# Minibinder trials against an H-NS histone family protein

The target is an H-NS histone family protein from *Thiohalocapsa marina*.

Target sequence: MELEHLSVDELRQRKLEMEQQQAEMDRLLAQKLRETRRDFVRELRDLIEARGYSVEEIGEQLAGRRRGGGGAQPSGKYYVDPQDPDNVYKRGPLPGWLKDKMRADGYDPDNKAQRDDYKASHLTLVEG

Starting binder sequence: SEEEEELREILLLIIEIIIELLEIKANADEENIEVLKEKLKKIIEFISENLKGFDGNPKEWIEEIEEYEDVEEVKEFIESLADELAEFYDEQQ

Predicted complex (target, then binder):
Amino acid sequence: MELEHLSVDELRQRKLEMEQQQAEMDRLLAQKLRETRRDFVRELRDLIEARGYSVEEIGEQLAGRRRGGGGAQPSGKYYVDPQDPDNVYKRGPLPGWLKDKMRADGYDPDNKAQRDDYKASHLTLVEG
Amino acid sequence: SEEEEELREILLLIIEIIIELLEIKANADEENIEVLKEKLKKIIEFISENLKGFDGNPKEWIEEIEEYEDVEEVKEFIESLADELAEFYDEQQ
């Protein structure tokens, strides 16, 4: 049915029907999103509790990781990004901020010798 | 959908690995350092075999761990690895 053949009253009724359909779709989507989130949270809780931890304890440790990159002061020798003192690195897997800086400066973060050179020439070494 | 189930499985796997790492760290002071190294190597191997798309060099990590003489070095490695896994988790969403 072509819309241009409808009267003004028919167009108003069609518009109302479309608005009602859109509202119902929005309601169903919101309901499905809540159900999906609840199922995922339940699974996380079950996994954490099966291992003998509390949900609060794990949440605090995960939140600490975000602050640890910027707030924690490692003991001993560690490296600090001179452009952002929240970016620190001491050992283990390279953090994303360091990989990004290396690539921007033309260094290969997958190459051990280049990682060592980059740390010595572009980061500030701090003795703890 | 299948795509949503695959994403959910990846996210749960990342969380499970992070929990294992945090458990090892929490108990580290009560264990022999060589036992800690063995547990960590097994997790690194598991990550390498099961967590596709996670950026890393498991052979270099294992070599680094073997050189550690102090439990604190192992704990610091665990923290760094858990941080990178949490970042990978965020990237999947």
């Amino acid at each position: 049915m072509e819309l241009e053949h409808l009267s003004v009253d028919e167009l108003r009724q069609r518009k109302l029907e479309m608005e009602q359909q859109q509202a119902e779709m929005d309601r169903l989507l919101a309901q499905k999103l809540r159900e999906t989130r609840r199922d995922f949270v339940r699974e996380l809780r079950d996994l954490i509790e099966a291992r003998g931890y509390s949900v609060e304890e794990i949440g605090e440790q995960l939140a600490g990781r975000r602050r640890g990159g910027g707030g924690a002061q490692p003991s001993g020798k560690y490296y600090v990004d001179p452009q952002d003192p929240d970016n620190v690195y001491k050992r283990g897997p390279l953090p994303g901020w360091l990989k990004d800086k290396m690539r921007a400066d033309g260094y290969d973060p997958d190459n051990k010798a280049q990682r060592d050179d980059y740390k010595a020439s572009h980061l500030t070494l701090v003795e703890g | 959908s299948e795509e949503e189930e695959e994403l959910r499985e990846i996210l749960l796997l990342i969380i499970e690995i992070i929990i294992e790492l945090l458990e090892i760290k929490a108990n580290a002071d009560e264990e022999n350092i060589e036992v800690l190294k063995e547990k960590l190597k097994k997790i690194i191997e598991f990550i390498s075999e099961n967590l596709k798309g996670f950026d890393g060099n498991p052979k270099e990590w294992i070599e680094e761990i073997e050189e550690y003489e102090d439990v604190e070095e192992v704990k610091e490695f665990i923290e760094s690895l858990a941080d990178e896994l949490a970042e990978f988790y965020d990237e999947q969403q």

All structures and binding outcomes here are model predictions, and experiments might show something different.

## Trial 1: L12→R

With L12→R, the modelled complex seems more tightly bound than the starting design. In the binder's first helix, L12 lies against target F40, E43 and L44. Arginine keeps the F40 and L44 contacts and forms a salt bridge with E43, which binder R8 gives up. Its long stem and charged tip plausibly suit a greasy patch bordered by an acid. This design becomes the reference.

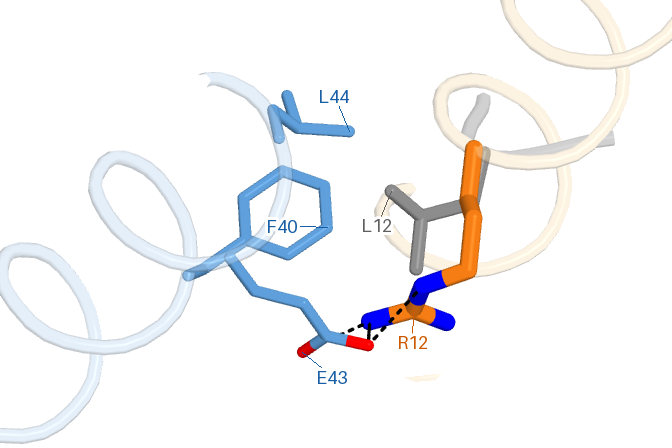
L12→R beside target F40, E43 and L44, with the old side chain gray, the new one orange and target residues blue. In every panel, a dashed line is a polar contact in that particular model; the text counts only contacts that most of the models share.

## Trial 2: R12→L + Y89→E

The set R12→L + Y89→E underperforms the reference in predicted binding. Leucine retains target F40 but loses L44 and the E43 salt bridge. In helix 4, binder residue 89 trades a glancing contact with target L44 for one with L62. Undoing the previous gain probably contributes, though the glutamate may also cost something. Neither is kept.

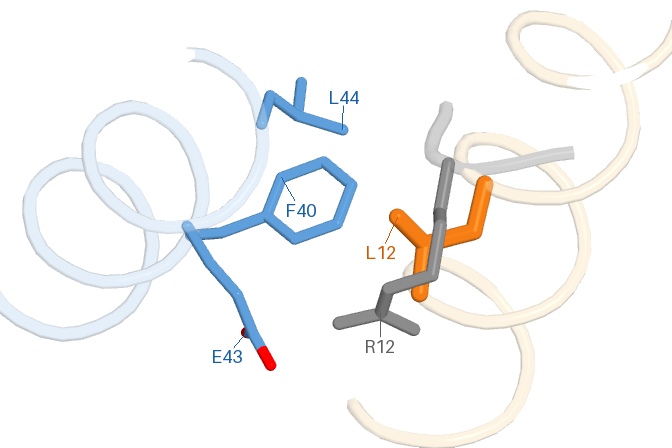
R12→L with target F40, E43 and L44.

## Trial 3: F77→L

F77→L appears detrimental to predicted binding. The ring in binder helix 4 rests on target loop residues G92 and P93, whereas leucine meets R91 instead. The pose shifts, and binder D55 loses its salt bridges to target K99 and R103. A flat ring may seat this loop better than a branched chain does, and F77 stays.

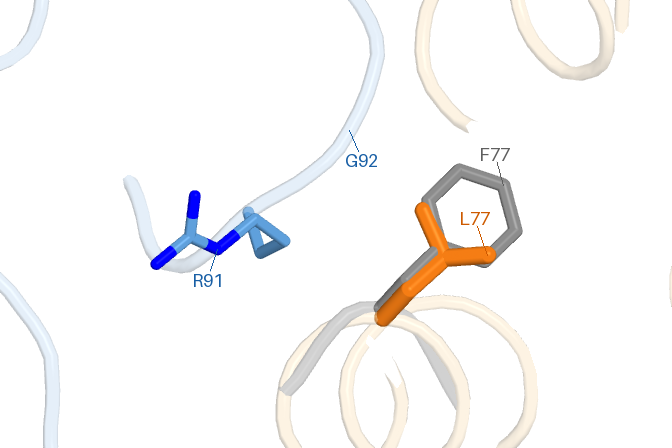
F77→L near target R91 and G92, with the old binder laid onto the new pose.

## Trial 4: E4→G + I19→S

If E4→G + I19→S goes ahead, the reference is expected to remain the better binder. In helix 1, E4 only grazes target L33, and glycine makes no lasting contact. Binder I19 nestles among target L47, I48, R51 and Y53, but serine keeps only I48, and the pose moves. Lost hydrophobic packing is a likely cause, although glycine may also loosen the helix. Both are dropped.

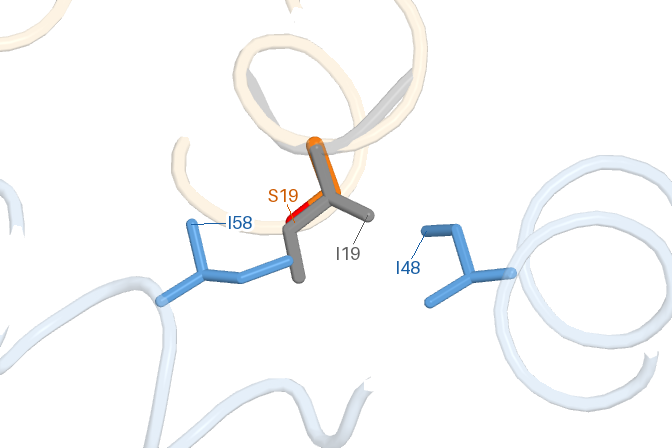
I19→S near target I48 and I58, with the old binder laid onto the new pose.

## Trial 5: R8→Q + E60→D

The R8→Q + E60→D change helps predicted binding. Glutamine lies against target F40 just as arginine does, and the neighbouring target E43 already pairs with binder R12. In helix 3, the shorter D60 preserves the salt bridge to target R115 and adds contact with K112. A compact acid may suit this basic patch, but either replacement could account for the gain. Both enter the reference.

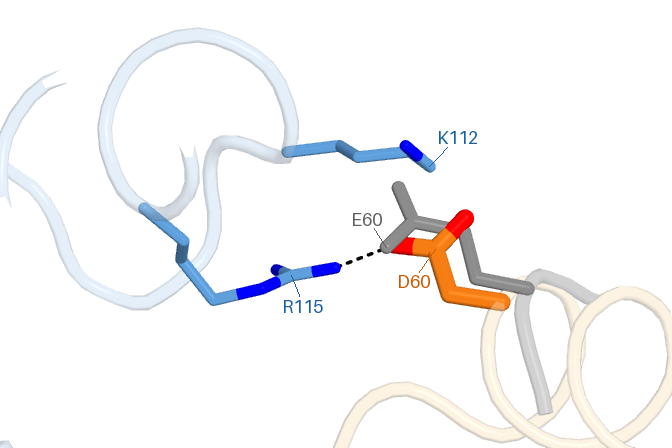
E60→D with target K112 and R115.

## Trial 6: E73→A

With E73→A, the complex seems more loosely bound in the model. Alanine in helix 4 still touches target R91 but cannot form the glutamate's salt bridge. The charge pairing therefore seems worthwhile, even though binder E76 also engages that arginine. E73 is retained.

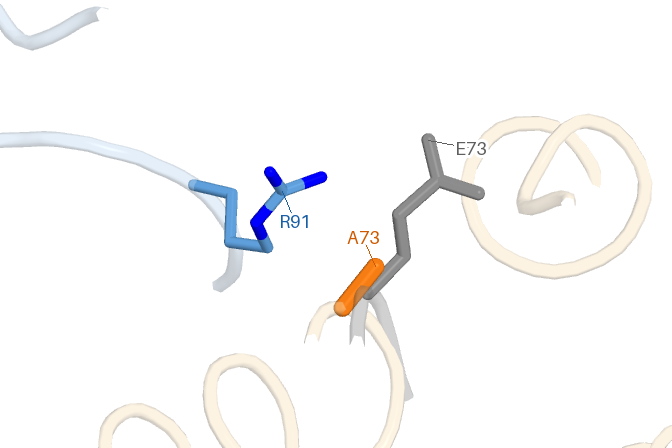
E73→A beside target R91.

## Trial 7: F77→Y

Set against the reference, F77→Y underperforms by a wide margin in predicted binding. Tyrosine covers target G92 and P93 as phenylalanine does, and binder E87 even gains a hydrogen bond to the target G96 backbone. These contacts do not explain the loss. The added hydroxyl may be hard to accommodate, which, alongside the leucine result, suggests a need for a nonpolar ring. F77 remains.

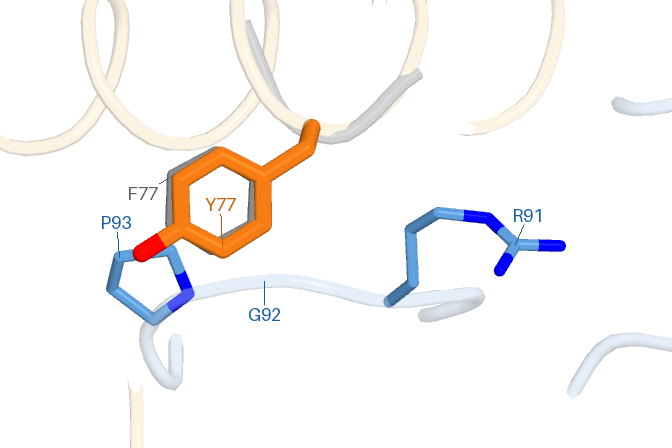
F77→Y with target R91, G92 and P93.

## Trial 8: R12→N + E76→K

R12→N + E76→K appears highly detrimental to predicted binding. The model cannot place this binder reliably, so its new contacts are unknown. In the reference, binder R12 forms a salt bridge with target E43, and binder E76 pairs with target K90 and R91. Asparagine is short and neutral, while lysine would face like charges. Either could be damaging, and neither is kept.

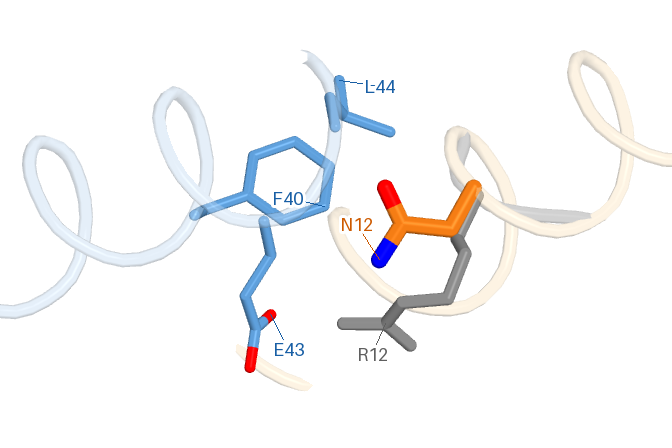
R12→N near target F40, E43 and L44, with the variant laid onto the earlier design's pose.

## Trial 9: E87→V

If E87→V goes ahead, the reference is expected to be outperformed as a binder. This helix 4 position only brushes target R66, before and after. Elsewhere, binder R12 regains contact with target L44. The local contacts offer no clear explanation, so the benefit may be indirect. V87 joins the reference.

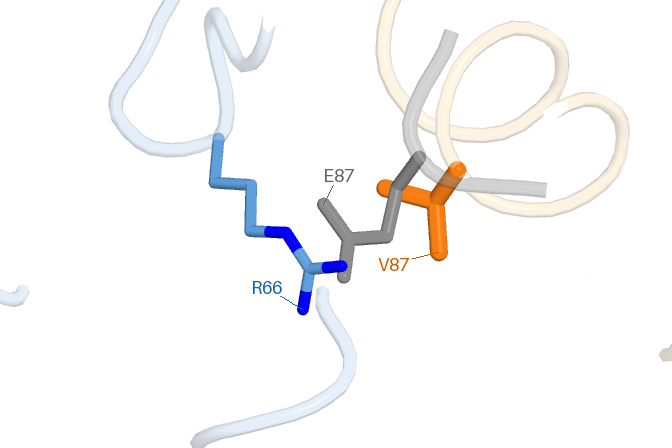
E87→V near target R66.

## Trial 10: L81→E

The L81→E change badly hurts predicted binding. In helix 4, leucine helps binder W61 and F77 surround target P93. The glutamate variant has no dependable pose, but putting a charge into this nonpolar cluster would plausibly disrupt the proline's seat or the binder's own packing. L81 stays.

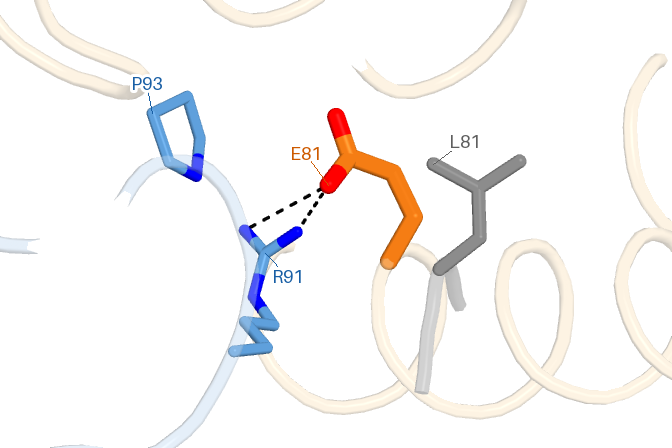
L81→E near target R91 and P93.

## Trial 11: D83→F

With D83→F, the modelled complex seems far more loosely bound. The helix 4 aspartate hydrogen-bonds to target Q61 and lies against R65, while phenylalanine finds no stable partner. The pose shifts, and binder Q8 and L11 leave target F40, although I15 picks it up. A bulky ring seems poorly suited to this polar spot and is not carried forward.

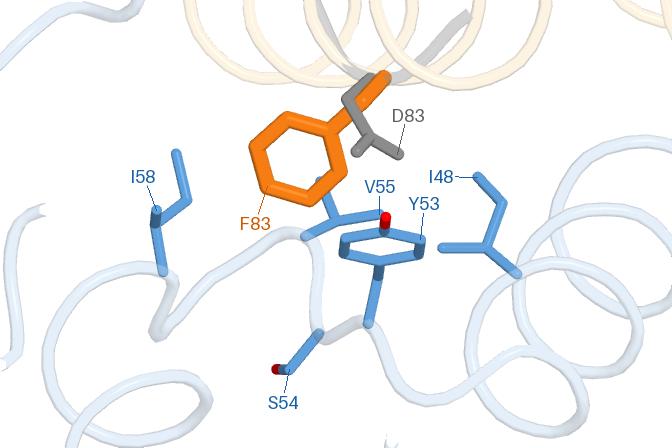
D83→F with target I48, Y53, S54, V55 and I58, the old binder laid onto the new pose.

## Trial 12: D83→T + Y89→I

The pair D83→T + Y89→I falls short of the reference in predicted binding. Threonine stays against target R65 but lacks the negative charge and loses the Q61 hydrogen bond. Isoleucine only skims target L62, where tyrosine makes fuller contact. Binder R12 and I15 also lose target L44 and I48, respectively. Both sites may contribute, and the reference stands.

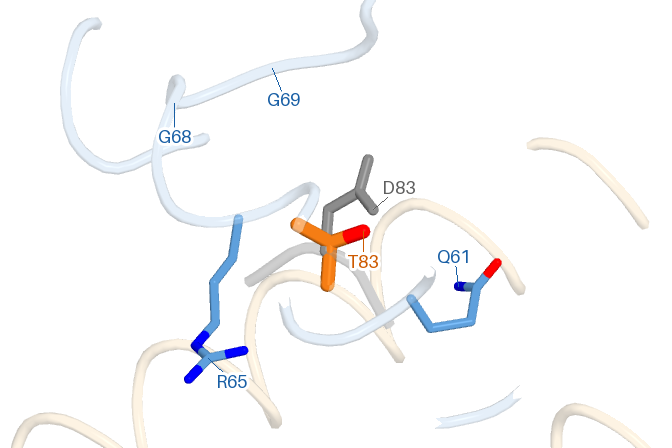
D83→T with target Q61, R65, G68 and G69.

## Trial 13: E16→A + L81→Y

E16→A + L81→Y appears very harmful to predicted binding. In helix 1, alanine gives up the glutamate's contact with target L47 and merely grazes L44. Tyrosine still meets target P93, but the pose shifts and the salt bridge from binder R12 to target E43 disappears. Crowding around the proline is conceivable, though the alanine's share is unknown. Both are discarded.

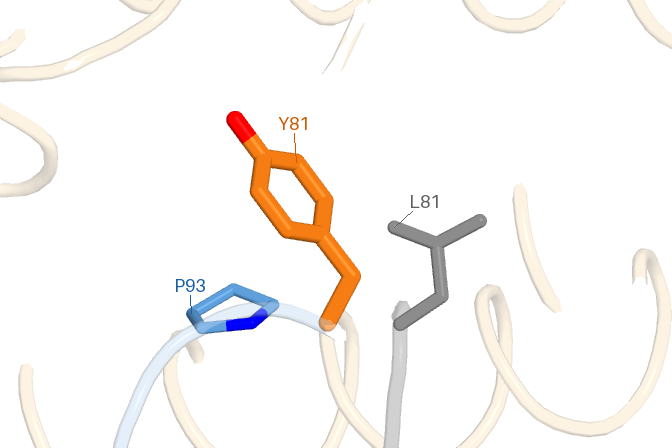
L81→Y beside target P93.

## Trial 14: A26→K + V71→P

If A26→K + V71→P goes ahead, the model expects it to outperform the reference. In helix 1, lysine just reaches target Y53, which alanine does not. Nearby, binder E23 gains a hydrogen bond to Y53 and loses a salt bridge to target R51. Position 71, early in helix 4, has no sustained target contact with either residue, though proline might stiffen the start of that helix. The contributions cannot be separated, and both enter the reference.

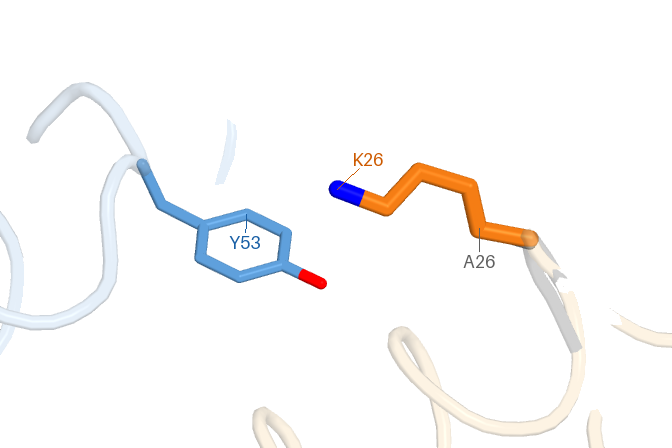
A26→K near target Y53.

## Trial 15: Y89→F + D90→N

The Y89→F + D90→N change is roughly neutral for predicted binding. Phenylalanine preserves the contact with target L62, suggesting that the hydroxyl is dispensable here. Asparagine adds a hydrogen bond to the backbone of that leucine, where aspartate has no regular partner, while binder R12 loses target F40. These effects may offset each other. The reference is unchanged.

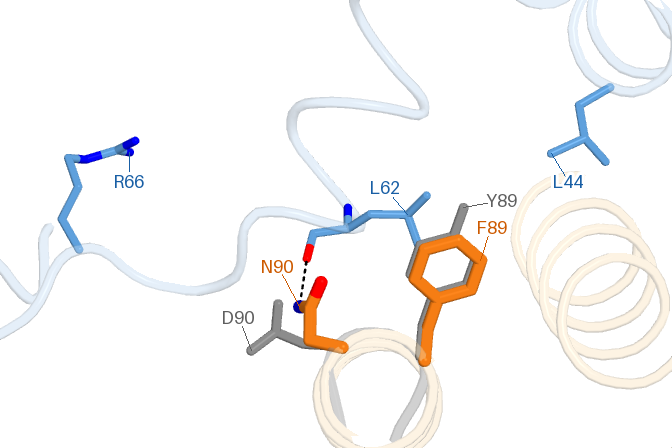
Y89→F + D90→N with target L44, L62 and R66.

## Trial 16: A86→L

With A86→L, the complex seems less tightly bound in the prediction. Alanine in helix 4 touches target L62. Leucine reaches I58 as well, and binder Y89 gains target L44. The extra contacts do not account for the decline, though the larger side chain may strain a close fit. A86 is kept.

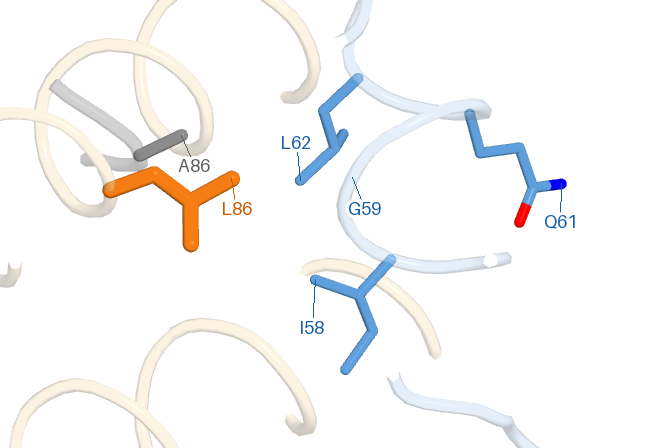
A86→L with target I58, G59, Q61 and L62.

## Trial 17: L11→D + R12→K

The set L11→D + R12→K trails the reference in predicted binding. Lysine preserves the arginine's contacts with target F40 and L44 and its salt bridge to E43. Aspartate still touches F40, but puts a charge where leucine offers a greasy surface. That mismatch is a plausible cause, although lysine is not tested alone. Neither is adopted.

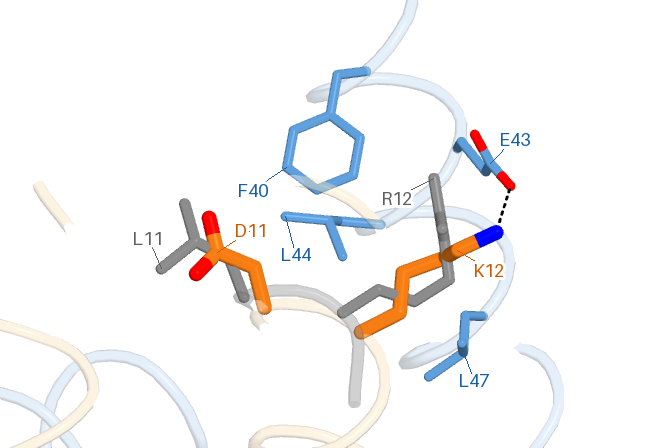
L11→D + R12→K with target F40, E43, L44 and L47.

## Final design

The best design overall comes from trial 14 and carries R8→Q + L12→R + A26→K + E60→D + V71→P + E87→V. It is predicted to bind far better than the start, with a confidently modelled interface.

Final binder sequence: SEEEEELQEILRLIIEIIIELLEIKKNADEENIEVLKEKLKKIIEFISENLKGFDGNPKDWIEEIEEYEDPEEVKEFIESLADELAVFYDEQQ

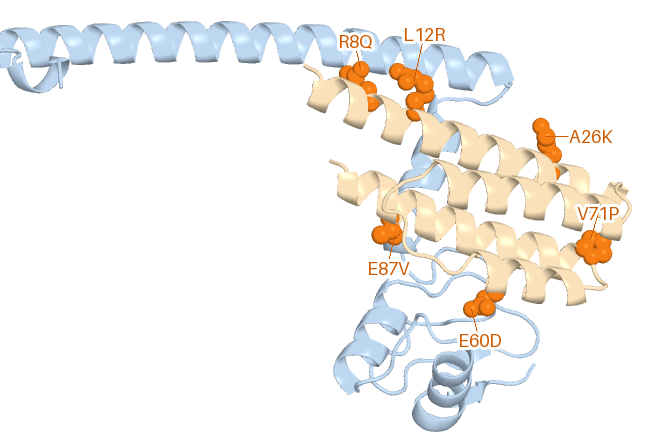
The whole final complex, with the target pale blue, the binder pale orange and side chains that differ from the start as orange spheres.

## What this target wants

Along the target's helical surface, the predictions favor hydrophobic side chains at binder positions 11, 15 and 19, covering target F40, I48, Y53 and L62. Arginine suits position 12, where it spans F40 and L44 and pairs with E43. Beside target L62, they favor a small residue at binder 86 and an aromatic ring at 89.

Around target P93, the favored arrangement is a nonpolar seat of binder W61, F77 and L81. Acids meet the target's basic residues: binder E73 and E76 at K90 and R91, D55 at K99 and R103, D60 at R115, E20 at R51, and D83 at R65. Of these, only E73 and D83 are replaced alone, and predicted binding falls in each case.

The predictions disfavor leucine or tyrosine at binder 77, glutamate at 81, a bulky ring at 83 and leucine at 86. Paired trials also argue, less directly, against serine at 19, aspartate at 11 and a positive charge at 76. Added contacts alone are an unreliable guide to better predicted binding.